The target is a haemophore haem-binding domain-containing protein from the Telluria group.

Target sequence: MKLRNISLATMLSVIACTVAAQAPAPAPAAQQTSATCVKQKLSSESLVSELLDEPAAREVLYKHVPALKGSDQFDMARSMPLRAIQPYAEETFTDKVLDAIDADLAKLPVCK

Starting nanobody, numbered sequentially: QVKLEESGGGLVQAGGSLRLSCAASGRTFDTYNMGWFRQTPGKERELVAAIIAFNGSTHYADSVKGRFTISRDNAKSTVYLQMNSLKPEDTAVYYCAARRLFSEKYYWGPGTQVTVSS

This is the structural model for those sequences.
């Protein structure tokens, strides 16, 4: 009878979900929220260097465009405003993506 | 969309030179990263040389450094591969490739055969 095997697999799946929920808390993320202020107001008009050198802004970029993480080509663009990259990367940096990045960057408080 | 077509392949003696050309048709050629790849039977296609659109920087496989030079002419929508000091191991089908920055999508030419005889 196939139901006996399915029942065992179902219980293991439920236990696996609870084990995943028991994963160690991302304590660095909670600590990182206290250090999320930026030195200046940032946007897609900011230089790539200004965005990458601010951990909170860098994480906004990586959330929207994961391919930027560890990219040598993006590092070479450090002296360019982020939005100036768009003609070279229009499949990646669409207006929608850049506007979403701007919205999240606008939420970052400036350090006092 | 960009369409690519290579030319300049052929048979050459070891130590000789060839210049490959890749003509692009379509809009905005000047914003595509361009590259040359090569493939021998039974092996994966490998990067030979690339030129980055936004700053003109170039990259080469270690096996071709100092012998091959990639260049582009945006006015002619053409990318070149100057191949000097050719060796039998450079024998392959050479493919022109184009892609946007950070994109996973490559546009490929049909390839051109380069054969280097010893």
């Amino acid at each position: 009878m196939k139901l006996r095997n399915i029942s065992l697999a179902t219980m293991l799946s439920v236990i696996a979900c609870t084990v995943a929920a028991q994963a160690p808390a991302p304590a660095p993320a909670a600590q990182q929220t206290s250090a999320t202020c930026v030195k200046q107001k940032l946007s897609s008009e900011s230089l790539v260097s200004e965005l990458l050198d601010e951990p909170a802004a860098r994480e906004v970029l990586y959330k929207h465009v994961p391919a930027l993480k560890g990219s040598d080509q993006f590092d070479m663009a450090r002296s360019m405003p982020l939005r100036a990259i768009q003609p070279y990367a229009e499949e990646t940096f669409t207006d929608k993506v850049l506007d979403a990045i701007d919205a999240d960057l606008a939420k970052l408080p400036v350090c006092k | 969309q960009v369409k690519l077509e290579e030319s300049g392949g052929g048979l050459v003696q070891a130590g000789g030179s060839l210049r490959l050309s890749c003509a692009a048709s379509g809009r905005t050629f000047d914003t595509y990263n361009m590259g040359w790849f090569r493939q021998t039977p039974g092996k994966e296609r490998e990067l030979v040389a690339a030129i980055i659109a936004f700053n003109g920087s170039t990259h080469y496989a270690d096996s071709v450094k100092g012998r091959f030079t990639i260049s582009r002419d945006n006015a002619k929508s053409t990318v070149y591969l100057q191949m000097n000091s050719l060796k039998p191991e450079d024998t392959a089908v050479y493919y022109c490739a184009a892609r946007r920055l950070f994109s996973e999508k490559y546009y490929w030419g049909p390839g051109t055969q380069v054969t280097v005889s010893s």

All structures and binding effects described here are predicted by computation, not measured in a laboratory.

Q: What happens when the nanobody takes D to N at position 30 and L to I at position 101?

A: The modelled interaction gets weaker, so the starting design remains the template. Position 30, in CDR1, still only grazes target Y88. In CDR3, I101 keeps leucine's contacts with target Q73, Y88 and A89, including a backbone hydrogen bond to Y88. The contacts do not explain the loss.

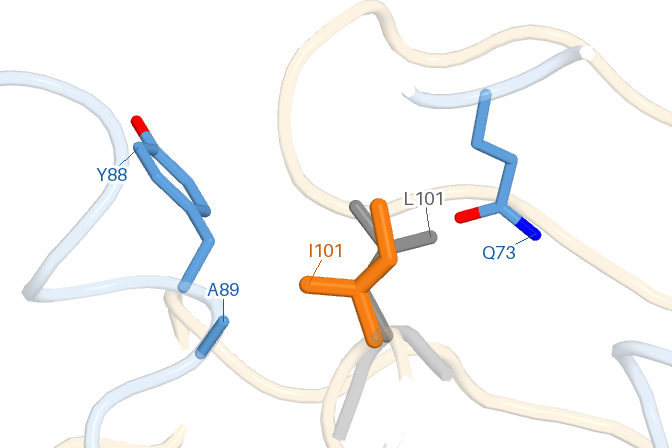
L to I at position 101, overlaid near target Q73, Y88 and A89, with the old side chain gray, the new orange and target residues blue. Dashes in these pictures mark polar contacts in a single prediction; some don't hold up in repeat predictions, and the text doesn't count them.

Q: What about I to L at position 52 with L to N at position 101?

A: A large loss is predicted, with no reliable binding pose. Binder I52, in CDR2, only brushed target Q73, so the likelier cause is putting a polar amide where leucine lay against target Y88 and A89.

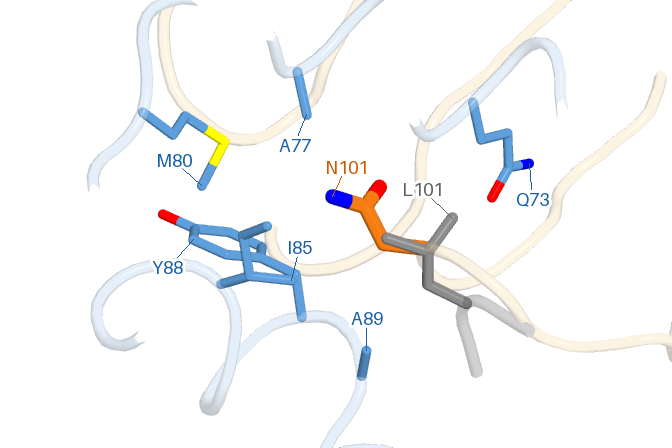
L to N at position 101, near target Q73, Y88 and A89.

Q: How does L to E at position 101 fare alongside Y to F at position 107?

A: This mutant badly underperforms in silico and cannot be placed with confidence. Binder Y107 hardly met target E91, which suggests that the main cost is a charge in leucine's largely nonpolar seat.

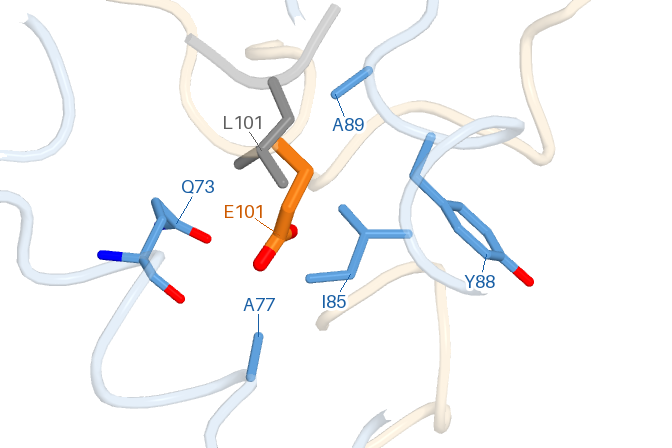
L to E at position 101, near target I85, Y88 and A89.

Q: What follows from F to R at position 54 and R to F at position 100?

A: The modelled interaction gets much weaker, and the pose is uncertain. Binder F54 lay against target M76, A77, M80 and Y88, a greasy patch that probably suits arginine poorly. Phenylalanine also cannot replace binder R100's salt bridge to target E90.

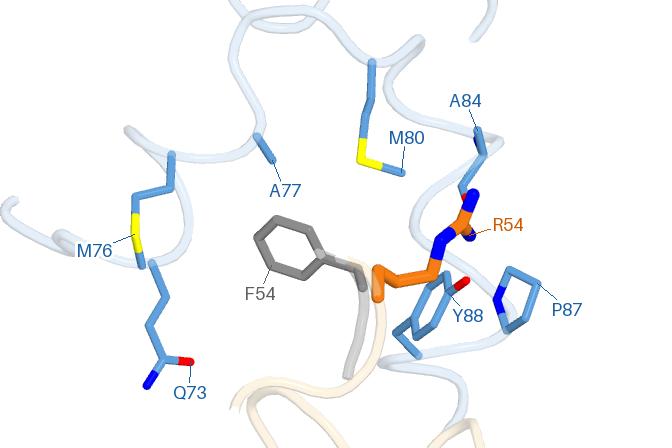
F to R at position 54, laid onto the template's pose near target M76, M80 and Y88.

Q: And T to W at position 31 with S to Y at position 57?

A: Predicted binding is about unchanged, and the template stays. Binder W31 rests on target P87 and Y88, as threonine did. Position 57 gains contact with target M76, and binder R100 adds a hydrogen bond to the backbone of target P87, without evident net benefit.

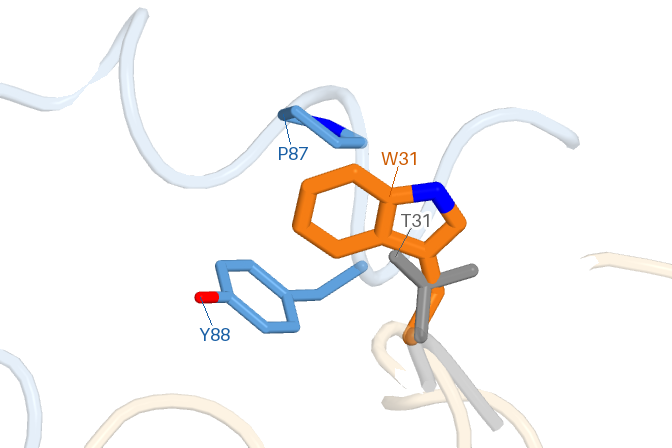
T to W at position 31, beside target P87 and Y88.

Q: What do N to Q at position 33 and F to W at position 102 bring?

A: They bring a predicted gain, and this mutant becomes the template. Binder F102 sat among target L68, F74, A89, T92 and F93. Tryptophan keeps these, reaches A67, Q73 and I85, and hydrogen bonds to S71. Binder R100 gains contacts with target P87 and Y88, and binder S103 now nestles against target E91.

Position 33 merely trades a glancing contact with target Q73 for one with Y88. Tryptophan's larger ring and NH donor are thus the likelier explanation, though neither substitution is tested alone.

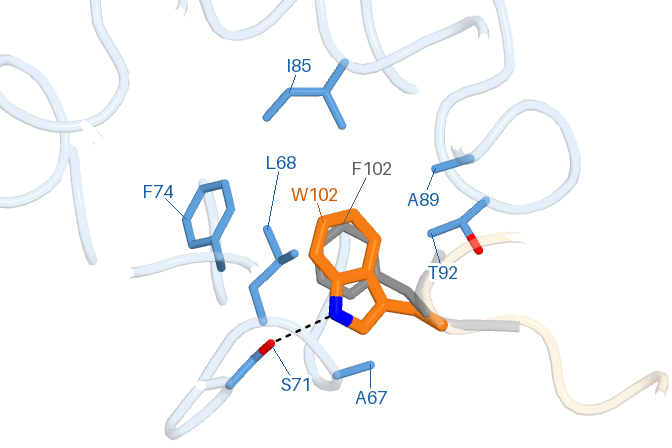
F to W at position 102, among target L68, S71, F74 and I85.

Q: How does the template take T to V at position 31 and S to H at position 103?

A: The predicted loss is large, with no dependable pose. Valine removes a hydroxyl beside target P87 and Y88, while bulky histidine replaces a serine that hydrogen bonded to target E91. Either could matter.

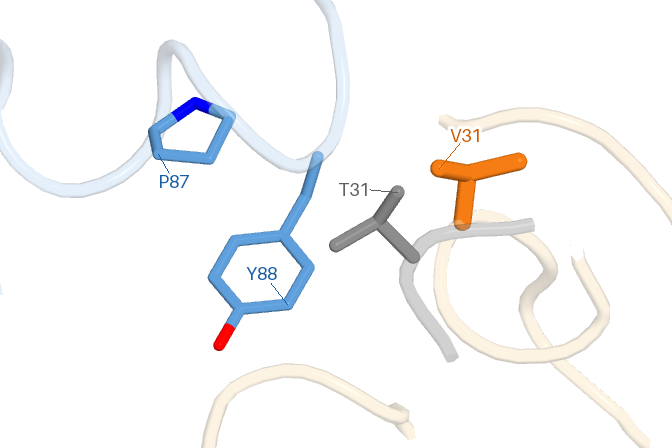
T to V at position 31, beside target P87 and Y88.

Q: What comes of T to I at position 31 with W to L at position 102?

A: The modelled interaction weakens sharply. Binder L102 retains only target L68 and T92, and binder I31 loses target P87. The pose shifts, parting binder S103 from target E91. Leucine seems too small for tryptophan's pocket.

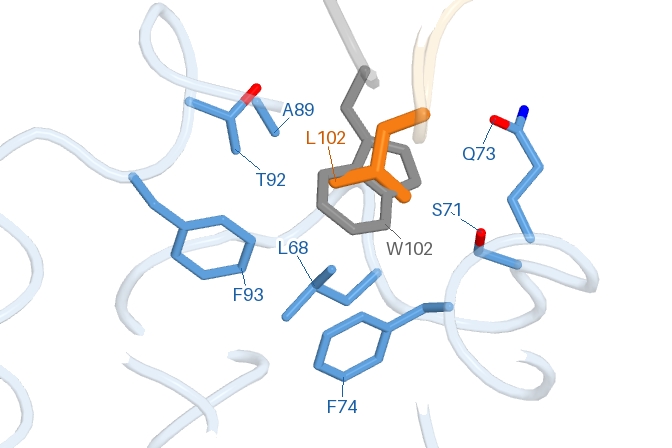
W to L at position 102, among target L68, F74, T92 and F93.

Q: What if L to M at position 101 accompanies W to N at position 102?

A: In silico, the mutant underperforms by a wide margin, and its placement is unclear. Methionine preserves hydrophobic character, so suspicion falls mainly on small, polar asparagine replacing the ring among target L68, F74 and F93.

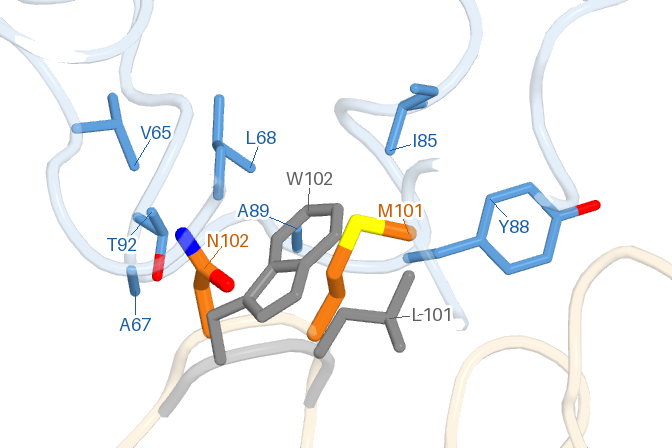
L to M at position 101 and W to N at position 102, laid onto the template's pose near target L68, I85 and Y88.

Q: How about D to S at position 30 with W to L at position 102?

A: This is a predicted loss. Position 30 still skims target Y88. Binder L102 touches target L68, Q73, F74 and F93 and makes a backbone hydrogen bond to Q73, but the S71 bond is gone. In a shifted pose, binder I52 meets target M76 and binder L101 meets target F74. These apparently cannot offset the emptier pocket and the lost hold on target E91.

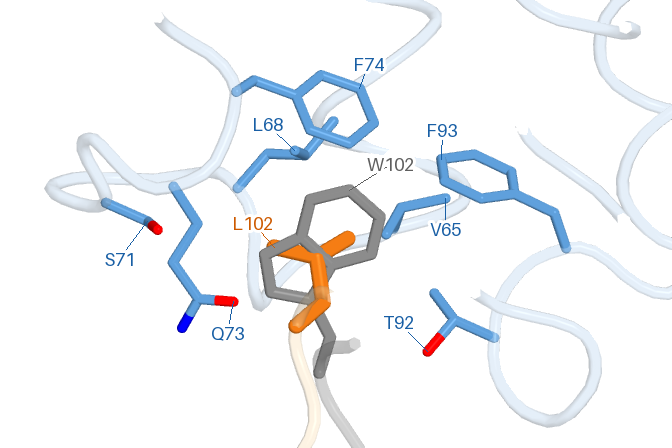
W to L at position 102, near target L68, Q73, F74 and F93.

Q: What is the effect of R to Y at position 27 and S to G at position 103?

A: The modelled interaction becomes far weaker, without a trustworthy pose. Binder R27 had no lasting target contact, which points toward position 103. Glycine lacks the hydroxyl for target E91 and may loosen the loop.

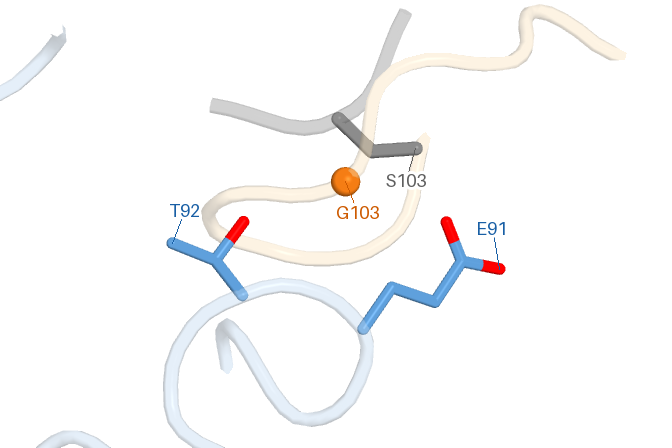
S to G at position 103, laid onto the template's pose near target E91 and T92.

Q: Where does Q to S at position 33 with W to L at position 102 lead?

A: It leads to a large predicted loss. Binder S33 loses the faint contact with target Y88, while binder L102 keeps only target L68, Q73 and F93. A backbone hydrogen bond to Q73 appears, but bonds to target S71, P87 and E91 vanish. Leucine has now underperformed with different partners, implicating the removal of tryptophan.

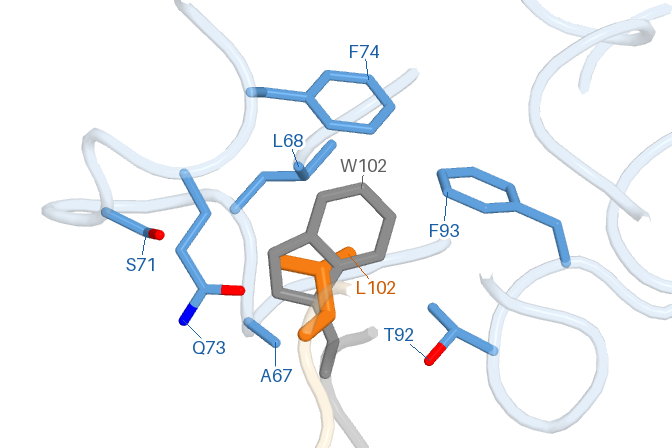
W to L at position 102, near target L68, S71, Q73 and F93.

Q: What about F to V at position 54 with S to K at position 103?

A: The mutant falls far behind the template in silico, and no clear pose emerges. Valine may be too short for the patch around target M80. Lysine could complement target E91 in charge, but may not fit where serine did.

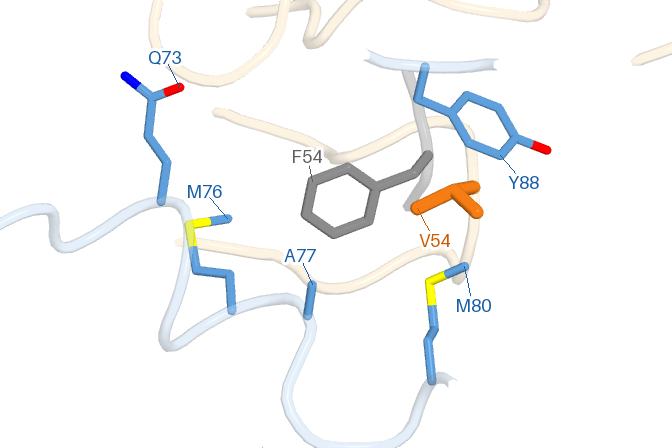
F to V at position 54, near target M76, A77, M80 and Y88.

Q: How do R to H at position 27 and T to I at position 31 fare?

A: Predicted binding drops steeply, leaving the pose unresolved. Of the two binder residues, only T31 had steady contacts, with target P87 and Y88. Since tryptophan was tolerated there in an earlier mutant, the trouble may be a nonpolar, beta-branched side chain rather than size alone.

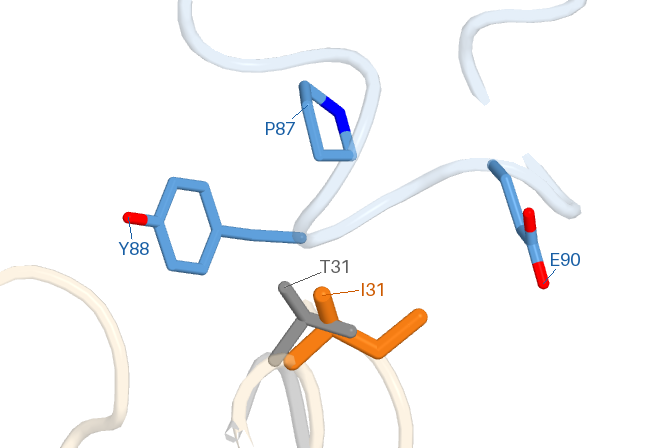
T to I at position 31, laid onto the template's pose near target P87 and Y88.

Q: What results from R to S at position 100 and L to P at position 101?

A: A large predicted loss results, with no convincing pose. Serine cannot form the salt bridge to target E90. Proline constrains the backbone and lacks an NH, so it may disrupt the hydrogen bond with target Y88.

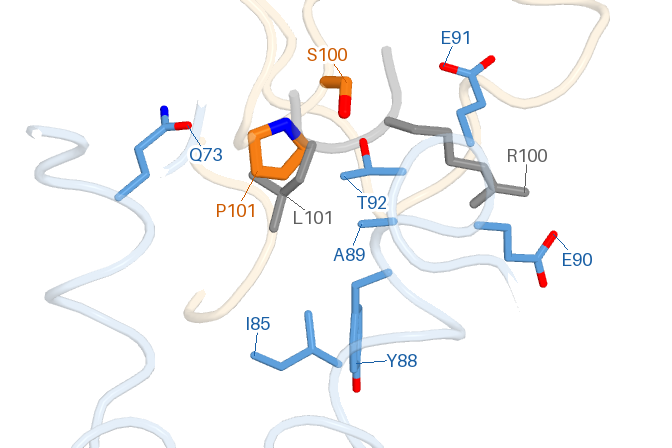
R to S at position 100 and L to P at position 101, near target Y88, A89 and E90.

Q: And F to L at position 54 with R to K at position 100?

A: This mutant outperforms the template in silico and replaces it. Binder L54 keeps target A77, M80 and Y88 but gives up M76. Binder K100 preserves the salt bridge to target E90, the bond to P87's backbone and the contact with Y88, while releasing E91. Both substitutions conserve the local chemistry, but the contacts do not explain the gain or show which is responsible.

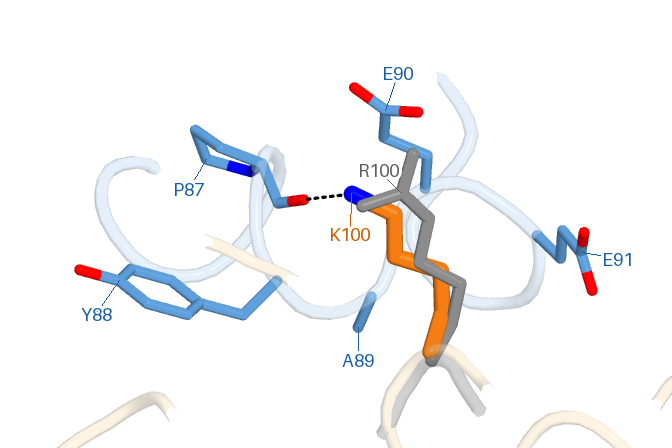
R to K at position 100, near target P87, Y88 and E90.

Q: What happens with T to I at position 31 and W to I at position 102?

A: The modelled interaction gets much weaker, and the pose is in doubt. In this template, binder T31 hydrogen bonds to the backbone of target P87, and binder W102 to target S71. Isoleucine's side chain can make neither bond and probably underfills tryptophan's pocket.

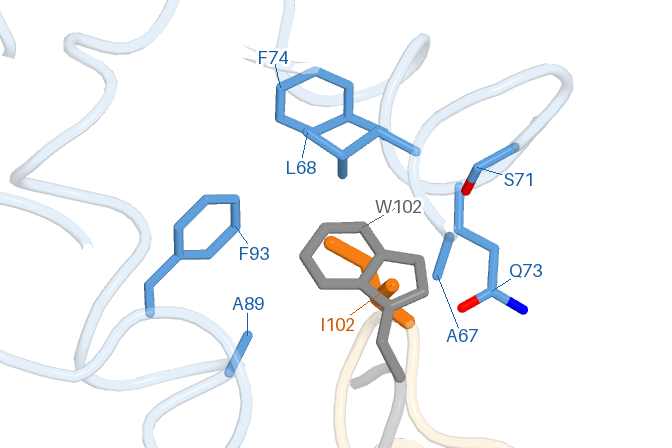
W to I at position 102, among target L68, S71, F74 and F93.

The best design carries N to Q at position 33, F to L at position 54, R to K at position 100 and F to W at position 102. It far outperforms the start in silico, with moderate confidence in its predicted interface.

Final nanobody: QVKLEESGGGLVQAGGSLRLSCAASGRTFDTYQMGWFRQTPGKERELVAAIIALNGSTHYADSVKGRFTISRDNAKSTVYLQMNSLKPEDTAVYYCAARKLWSEKYYWGPGTQVTVSS

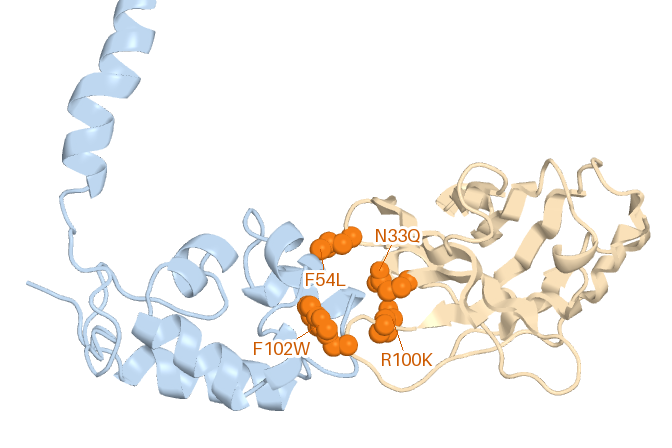
The final complex, with the target pale blue, the binder pale orange and the substituted side chains as orange spheres.

The predictions favor an interface centered on CDR3. At binder position 102, they prefer tryptophan, which fills the pocket lined by target L68, F74, I85 and F93 while hydrogen bonding to S71. Around it, they favor a positive charge at 100 for target E90, leucine at 101 with its backbone bonded to target Y88, and serine at 103 for target E91. Support comes from threonine at 31 against target P87 and Y88, and from leucine or phenylalanine at 54 against target A77, M80 and Y88.

Because substitutions come in pairs, each preference is an inference. With that caution, the predictions argue against small or aliphatic replacements at 102, polar residues, proline or even isoleucine at 101, and losing the charge at 100. They also discourage replacing serine at 103, valine or isoleucine at 31, and arginine or valine at 54.